Editing a minibinder against V-type ATP synthase subunit F

The target is subunit F of a bacterial V-type ATP synthase, and the binder is a helical protein of 76 residues. Every structure and binding outcome here is a computational prediction, not a measurement.

Target sequence: MATTYRIAAVGDWESVMGFRAIGLDTYPVASVEEAKDKIRELAKTDCAVIYLTETLAKDMEELLDRYKDELRPAIILIPGREGSLGIGKENLQRAIERAVGADIL

Starting binder: NNEEEKIEKAIEKLRIIMEAKKQLQERIDKLEEYFKKLEEEEGEDVEEYLAFLQYLRLVIIPPFDVEVIREILNSQ

Backbone model:
């Protein structure tokens, strides 16, 4: 019984776009209001887990409290400042393209 | 009554998180093998890609949701 869960990432572009390489539905957002809208939208789907950057999360605590007691989505916070891993945007884009082209996911 | 239901729901939510984490770890493992093979067969420099995968292992796939565990422990 292999259930594939839908897993999303919401945050600034640099913090989340690399997650596409491992099969997350990635949603770069430019504002807290955009992030809130995306989370509400995902909560109406079968999305099981949302990885959310801490920077955005601190400005939406009331919304996150609504989902705390829900079975899904599970909202898990990630650091939003690790876009400076030494991986340039070009190298990251190539890694994503190779993973997609290899059909590894 | 409600305490047992809260514990049961928290355990179910933890199970879902652990299953999602397992799926992500398997995908990271597959990508790691792909990049190592690419380096061996084509001589491509993959060190930055492997470092990115290690970052993902350490940051986005936590072992457990601390708040869920705290709720289970506090119910004892």
């Amino acid at each position: 019984m292999a259930t594939t869960y839908r897993i999303a990432a919401v945050g600034d572009w640099e913090s989340v776009m690399g997650f596409r390489a491992i099969g997350l539905d990635t949603y770069p957002v430019a504002s807290v209001e955009e992030a809130k809208d995306k989370i509400r939208e995902l909560a109406k789907t079968d999305c099981a887990v949302i990885y959310l950057t801490e920077t955005l999360a601190k400005d939406m605590e009331e919304l996150l409290d609504r989902y705390k007691d829900e079975l899904r989505p599970a909202i898990i916070l990630i650091p939003g400042r690790e876009g400076s891993l030494g991986i340039g945007k070009e190298n990251l884009q190539r890694a994503i393209e190779r993973a997609v082209g290899a059909d590894i996911l | 009554n409600n305490e047992e239901e809260k514990i049961e729901k928290a355990i179910e939510k933890l199970r879902i998180i652990m299953e999602a984490k397992k799926q992500l770890q398997e995908r990271i493992d597959k990508l790691e093998e792909y990049f190592k093979k690419l380096e061996e067969e084509e001589g491509e420099d993959v060190e930055e890609y492997l470092a990115f995968l290690q970052y993902l292992r350490l940051v986005i796939i936590p072992p457990f949701d601390v708040e869920v565990i705290r709720e289970i422990l506090n119910s004892q």

The site includes the target's strand residues I7, Y51 and A74, its helical stretch around F19 and I22, and its loop from D69 to P73. The binder's first two helices lie across this surface.

Problem: Y34F changes a first-helix tyrosine resting on target R98 and I104. F52E changes a second-helix phenylalanine touching target G18, L85, I87 and L92. Verdict on the pair?

Solution: Predicted neutral, so neither is kept. F34 adds target A99 and A102, while E52 gives up most of the old packing and forms a salt bridge with target R81. Gains and losses may cancel.

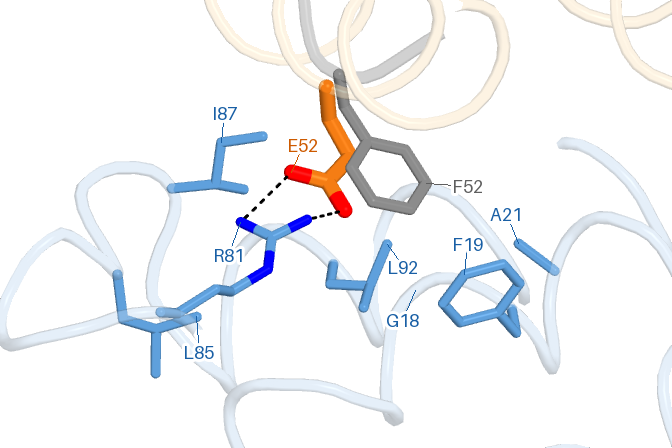
F52E near target R81, L85 and I87, with the old side chain gray, the new one orange and target residues blue. Each close-up shows one of several predicted models, with close polar atoms joined by dashes; the description keeps to bonds found in a majority of the models.

Problem: K6M and I7K change first-helix residues with no steady target contact. Is binding lost?

Solution: No, it is predicted to improve, and this becomes the best design so far. Neither new residue makes a steady contact, so the interface does not explain the gain.

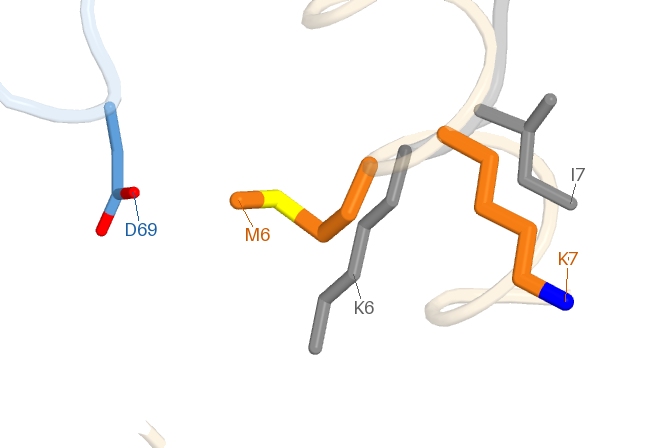
K6M and I7K with target D69.

Problem: I11L changes a first-helix residue clear of the target, and Y55W enlarges a second-helix ring lying on target L85. Are they likely to harm binding?

Solution: Yes, the prediction is worse, and both are dropped. W55 lies on target F19 and R81 instead, while binder L31 loses target A99 and I104. Either edit could be responsible.

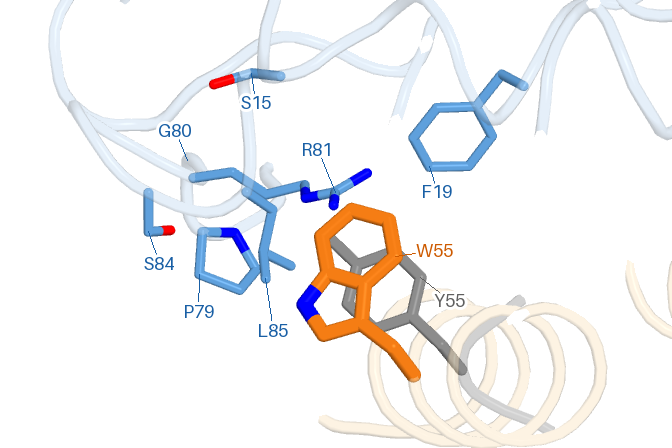
Y55W near target F19, R81 and L85.

Problem: K13A shortens a first-helix lysine that hydrogen-bonds to the backbone of target Y67, K68 and E70 and touches L71 and A74. S75T changes a tail residue without steady contacts. Where does this design stand against the best so far?

Solution: Far behind in the prediction, with no reliable placement on the target. Alanine cannot donate those hydrogen bonds, which is the likelier cause.

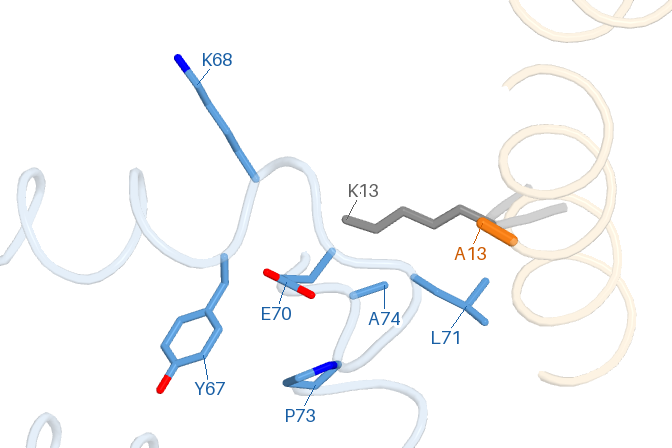
K13A with target Y67, K68, E70 and L71.

Problem: E19Q changes a first-helix glutamate touching target Y5, and I60P a second-helix isoleucine touching target Y51. Verdict?

Solution: Predicted to be severely detrimental, leaving the binding arrangement uncertain. Proline lacks a backbone NH and may distort the helix, though the edits are not separated.

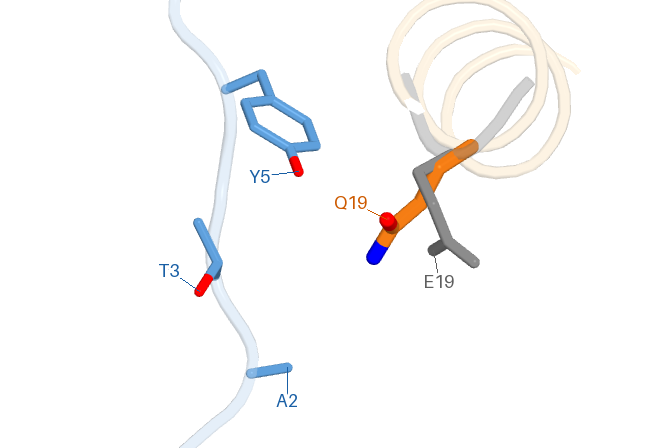
E19Q near target T3 and Y5.

Problem: K13G removes the lysine bonded to the target backbone at Y67, K68 and E70. L38P replaces a first-helix leucine that grazes target R98. Is binding lost?

Solution: Yes, predicted binding falls sharply, and no convincing complex emerges. Both designs lacking K13 fare this way, suggesting its bonds matter, but glycine and proline can also destabilize the helix itself.

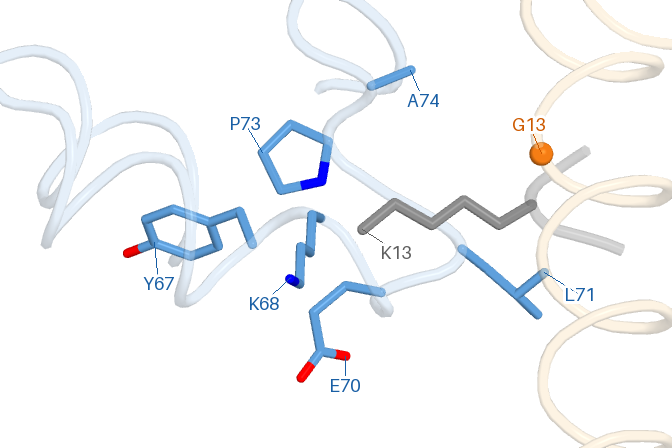
K13G with target Y67, K68, E70 and L71.

Problem: E19Q returns, again replacing a contact with target Y5. It comes with Q23R, at a first-helix glutamine that touches target T4 and bonds to the Y5 backbone. Is harm likely?

Solution: Yes, predicted binding is weaker. Q19 hydrogen-bonds to target Y5, and R23 keeps the backbone bond while trading target T4 for I7. These contacts do not clearly explain the decline.

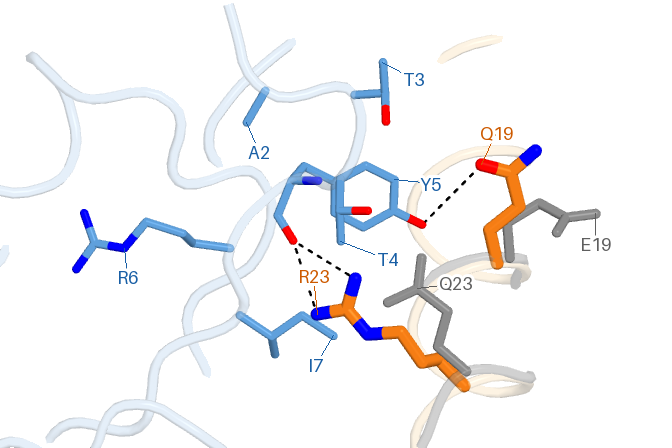
Q23R and E19Q near target T4, Y5 and I7.

Problem: L31Y enlarges a first-helix leucine touching target A99 and I104. V59I enlarges a second-helix valine touching target F19 and I78. Where does this design stand?

Solution: Far behind, as modelled. Y31 meets target I22, I59 meets target P79, and binder L24 loses its contact with I22. The extra bulk may displace the helices.

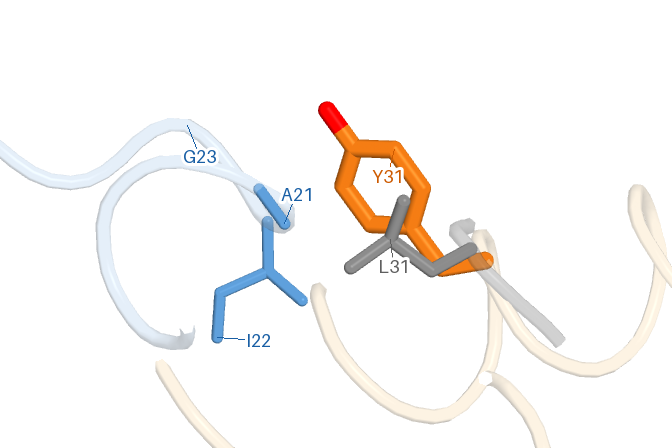
L31Y near target A21, I22 and G23, with the old binder laid onto the new pose.

Problem: In the first helix, A20E replaces an alanine against target I7, and L31G removes the leucine against target A99 and I104. Verdict?

Solution: Strongly detrimental in the prediction, with no dependable binding position. A charge pressed against isoleucine is plausibly costly, as is a glycine that removes packing and loosens the helix.

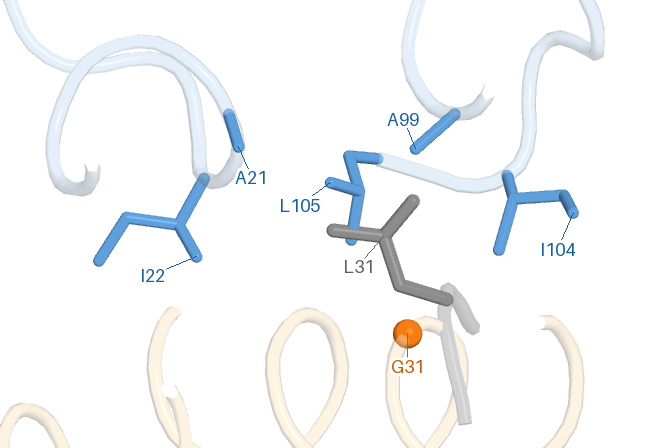
L31G with target I22, A99 and I104.

Problem: I16K replaces a first-helix isoleucine spanning target Y5 and L71. F52M replaces the ring touching target G18, I87 and L92. Is binding lost?

Solution: Yes, it is expected to decline. M52 finds target G18, A21, L92 and A95, but K16 retains only L71, and binder A20 loses target I7. Lysine may be a poor fit between two hydrophobic side chains.

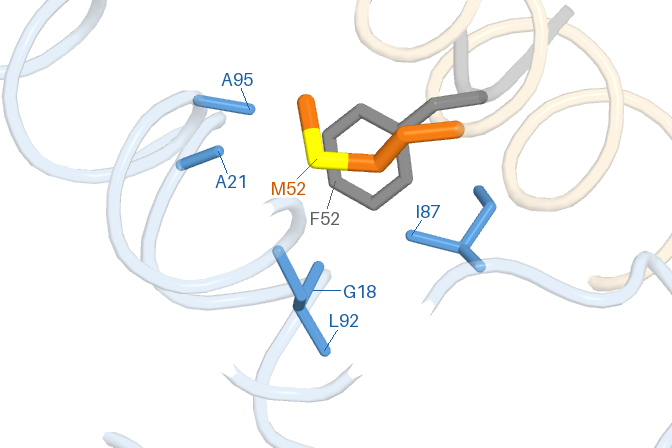
F52M near target G18, A21, L92 and A95.

Problem: M6K and K7I undo the earlier edits, and A10L changes another first-helix position without steady contacts. F52E again replaces the ring on target G18, I87 and L92. Is this likely to be harmful?

Solution: Yes, harm is predicted. E52 pairs with target R81, but binder L31 loses target A99 and I104. Reversing a favorable pair of edits may contribute.

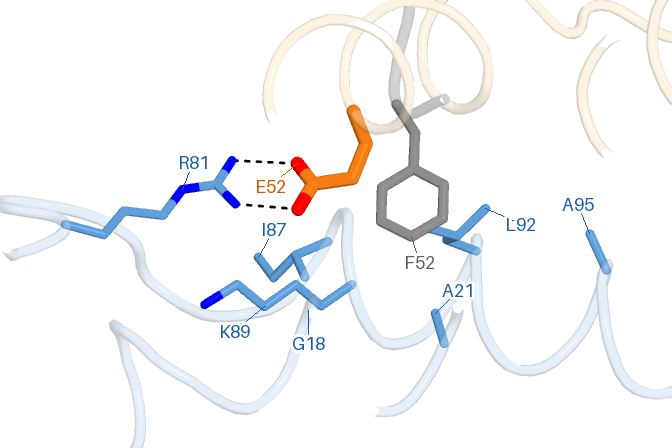
F52E near target R81, I87 and L92.

Problem: A10H in the first helix and P62S in a loop change residues without steady contacts. In the second helix, Y55W replaces the tyrosine on target L85, and L56Q the leucine on target F19 and I22. Where does this design stand?

Solution: Ahead in predicted binding, so all four edits carry forward. H10 hydrogen-bonds to target D69, and W55 covers target F19, R81 and L85. Q56 keeps the leucine's packing and bonds to the target's G18 backbone. Adding polar bonds while preserving packing may explain the gain. W55 also appears in a weaker design, so it cannot be credited alone.

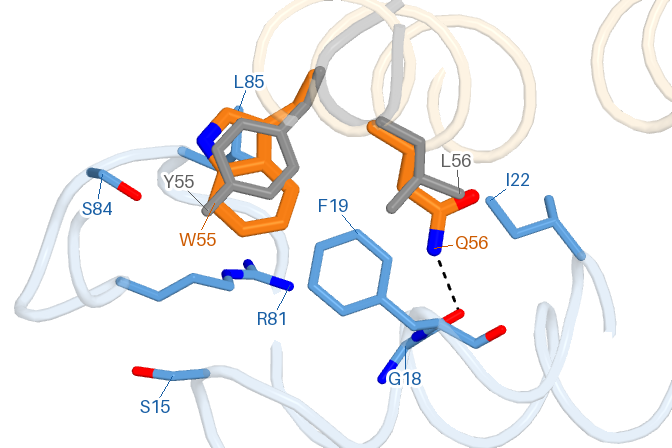
Y55W and L56Q with target G18, F19, I22 and R81.

Problem: E3S changes a first-helix residue away from the target. F52E replaces the ring now touching target G18 and L92. Verdict?

Solution: Predicted beneficial, giving a new best design so far. E52 pairs with target R81, and binder R27 regains a bond to the target's I22 backbone. The same salt bridge accompanies level and worse outcomes above, so neighbors such as W55, or E3S itself, may make the difference.

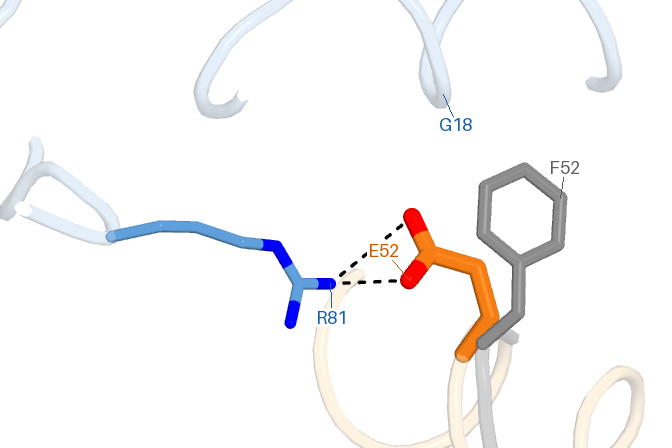
F52E with target G18 and R81, with the old binder laid onto the new pose.

Problem: F64V in a loop and V68E in the third helix change residues without steady target contacts. Is binding lost?

Solution: Yes, modelled binding declines. E68 only brushes target L77, while binder I60 loses target F19, I22 and its backbone bond to Y51. The original residues may support the fold that positions I60.

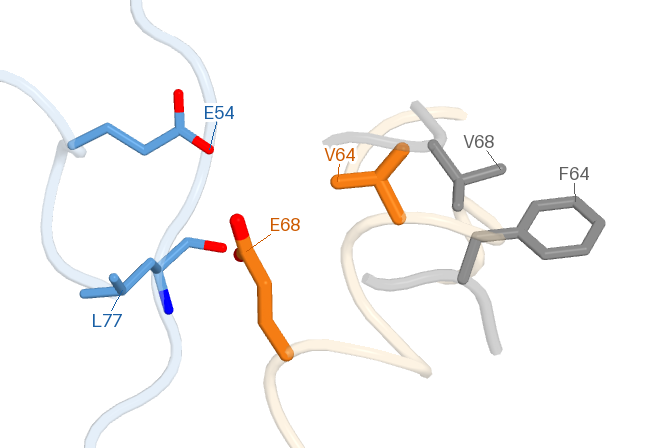
F64V and V68E with target E54 and L77, with the old binder laid onto the new pose.

Problem: R27Y replaces a first-helix arginine bonded to the backbone of target I22 and G23. L53H changes a second-helix leucine grazing target I22, and Q56E the glutamine bonded to the target's G18 backbone. I69V shortens a third-helix contact with target P79. Is harm likely?

Solution: Yes, severe harm is predicted, and the binder's placement becomes unreliable. Tyrosine cannot match arginine's several donors, and glutamate cannot donate to a carbonyl. Lost backbone bonds are a plausible cause, though four edits share the result.

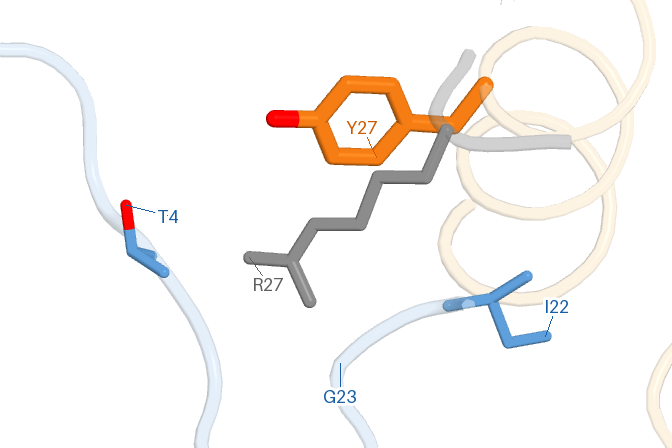
R27Y near target I22 and G23, with the variant laid onto the earlier design's pose.

Problem: In the first helix, K9M replaces a lysine that bonds to the target's D69 backbone and touches E70 and L71. K21F replaces one skimming target Y51 and I76. Where does this design stand?

Solution: Behind, by prediction. M9 still packs against the loop but loses the bond, and F21 finds no steady contact. A positive donor probably suits this acidic loop better.

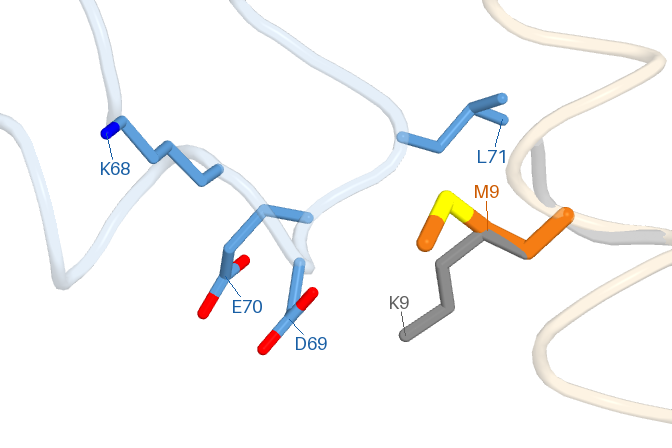
K9M with target D69, E70 and L71, with the old binder laid onto the new pose.

Problem: L58I in the second helix and F64L in the following loop change residues with no steady target contact. Verdict?

Solution: Predicted detrimental. L64 just reaches target I76, while binder V66 loses target E54, L77 and I78. Both designs replacing F64 lose contacts nearby, hinting at a supporting role for its ring.

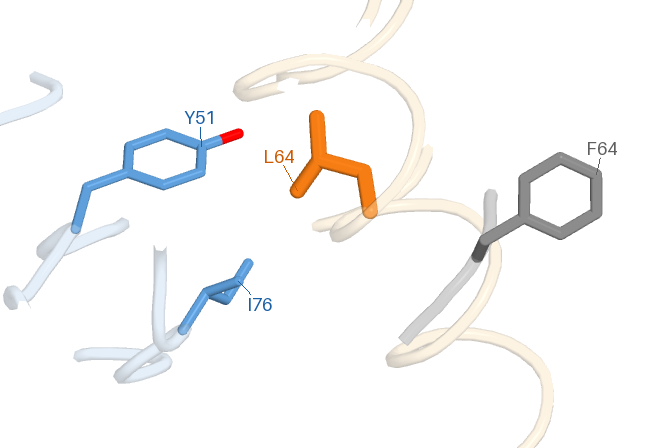
F64L near target Y51 and I76, with the old binder laid onto the new pose.

Problem: Q23A shortens the glutamine that touches target T4 and Y5 and bonds to the Y5 backbone. Q54E changes a second-helix residue without steady contacts. Is binding lost?

Solution: Yes, it is predicted to weaken. Neither new residue holds a target contact, and binder I60 and V66 lose some packing. Alanine's inability to reach the target backbone is a likely contributor.

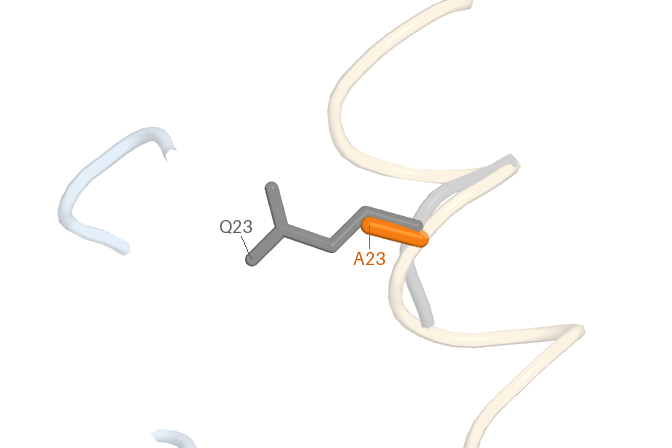
Q23A, with the old binder laid onto the new pose and no target residue close enough to draw.

The best design overall carries E3S, K6M, I7K, A10H, F52E, Y55W, L56Q and P62S. It is predicted to bind far better than the start, with a confidently modelled interface.

Final binder: NNSEEMKEKHIEKLRIIMEAKKQLQERIDKLEEYFKKLEEEEGEDVEEYLAELQWQRLVIISPFDVEVIREILNSQ

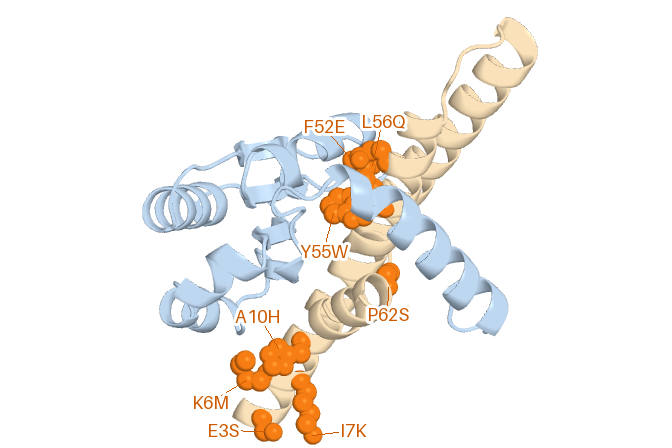
The final complex, with the target pale blue, the binder pale orange and side chains that differ from the start as orange spheres.

The predictions favor hydrogen-bond donors aimed at the target's backbone: binder K9 and K13 at the stretch from Y67 to E70, Q23 at Y5, R27 at I22 and G23, and Q56 at G18. Between these they favor compact hydrophobic residues, with binder I16 on target Y5 and L71, A20 and L24 on I7, L31 on A21 and I22, and I60 on F19, I22 and Y51.

Target R81 accommodates binder E52 and W55, although their benefit appears to depend on context. In the third helix, binder V66 and I69 cover target P79 and R70 pairs with target E54, while F64 seems worth keeping as support.

The predictions disfavor removing those donors, placing charges at binder positions 16 or 20, enlarging 31 and 59 together, and putting proline or glycine into the helices. Every design combines edits, so these preferences for individual positions remain inferences.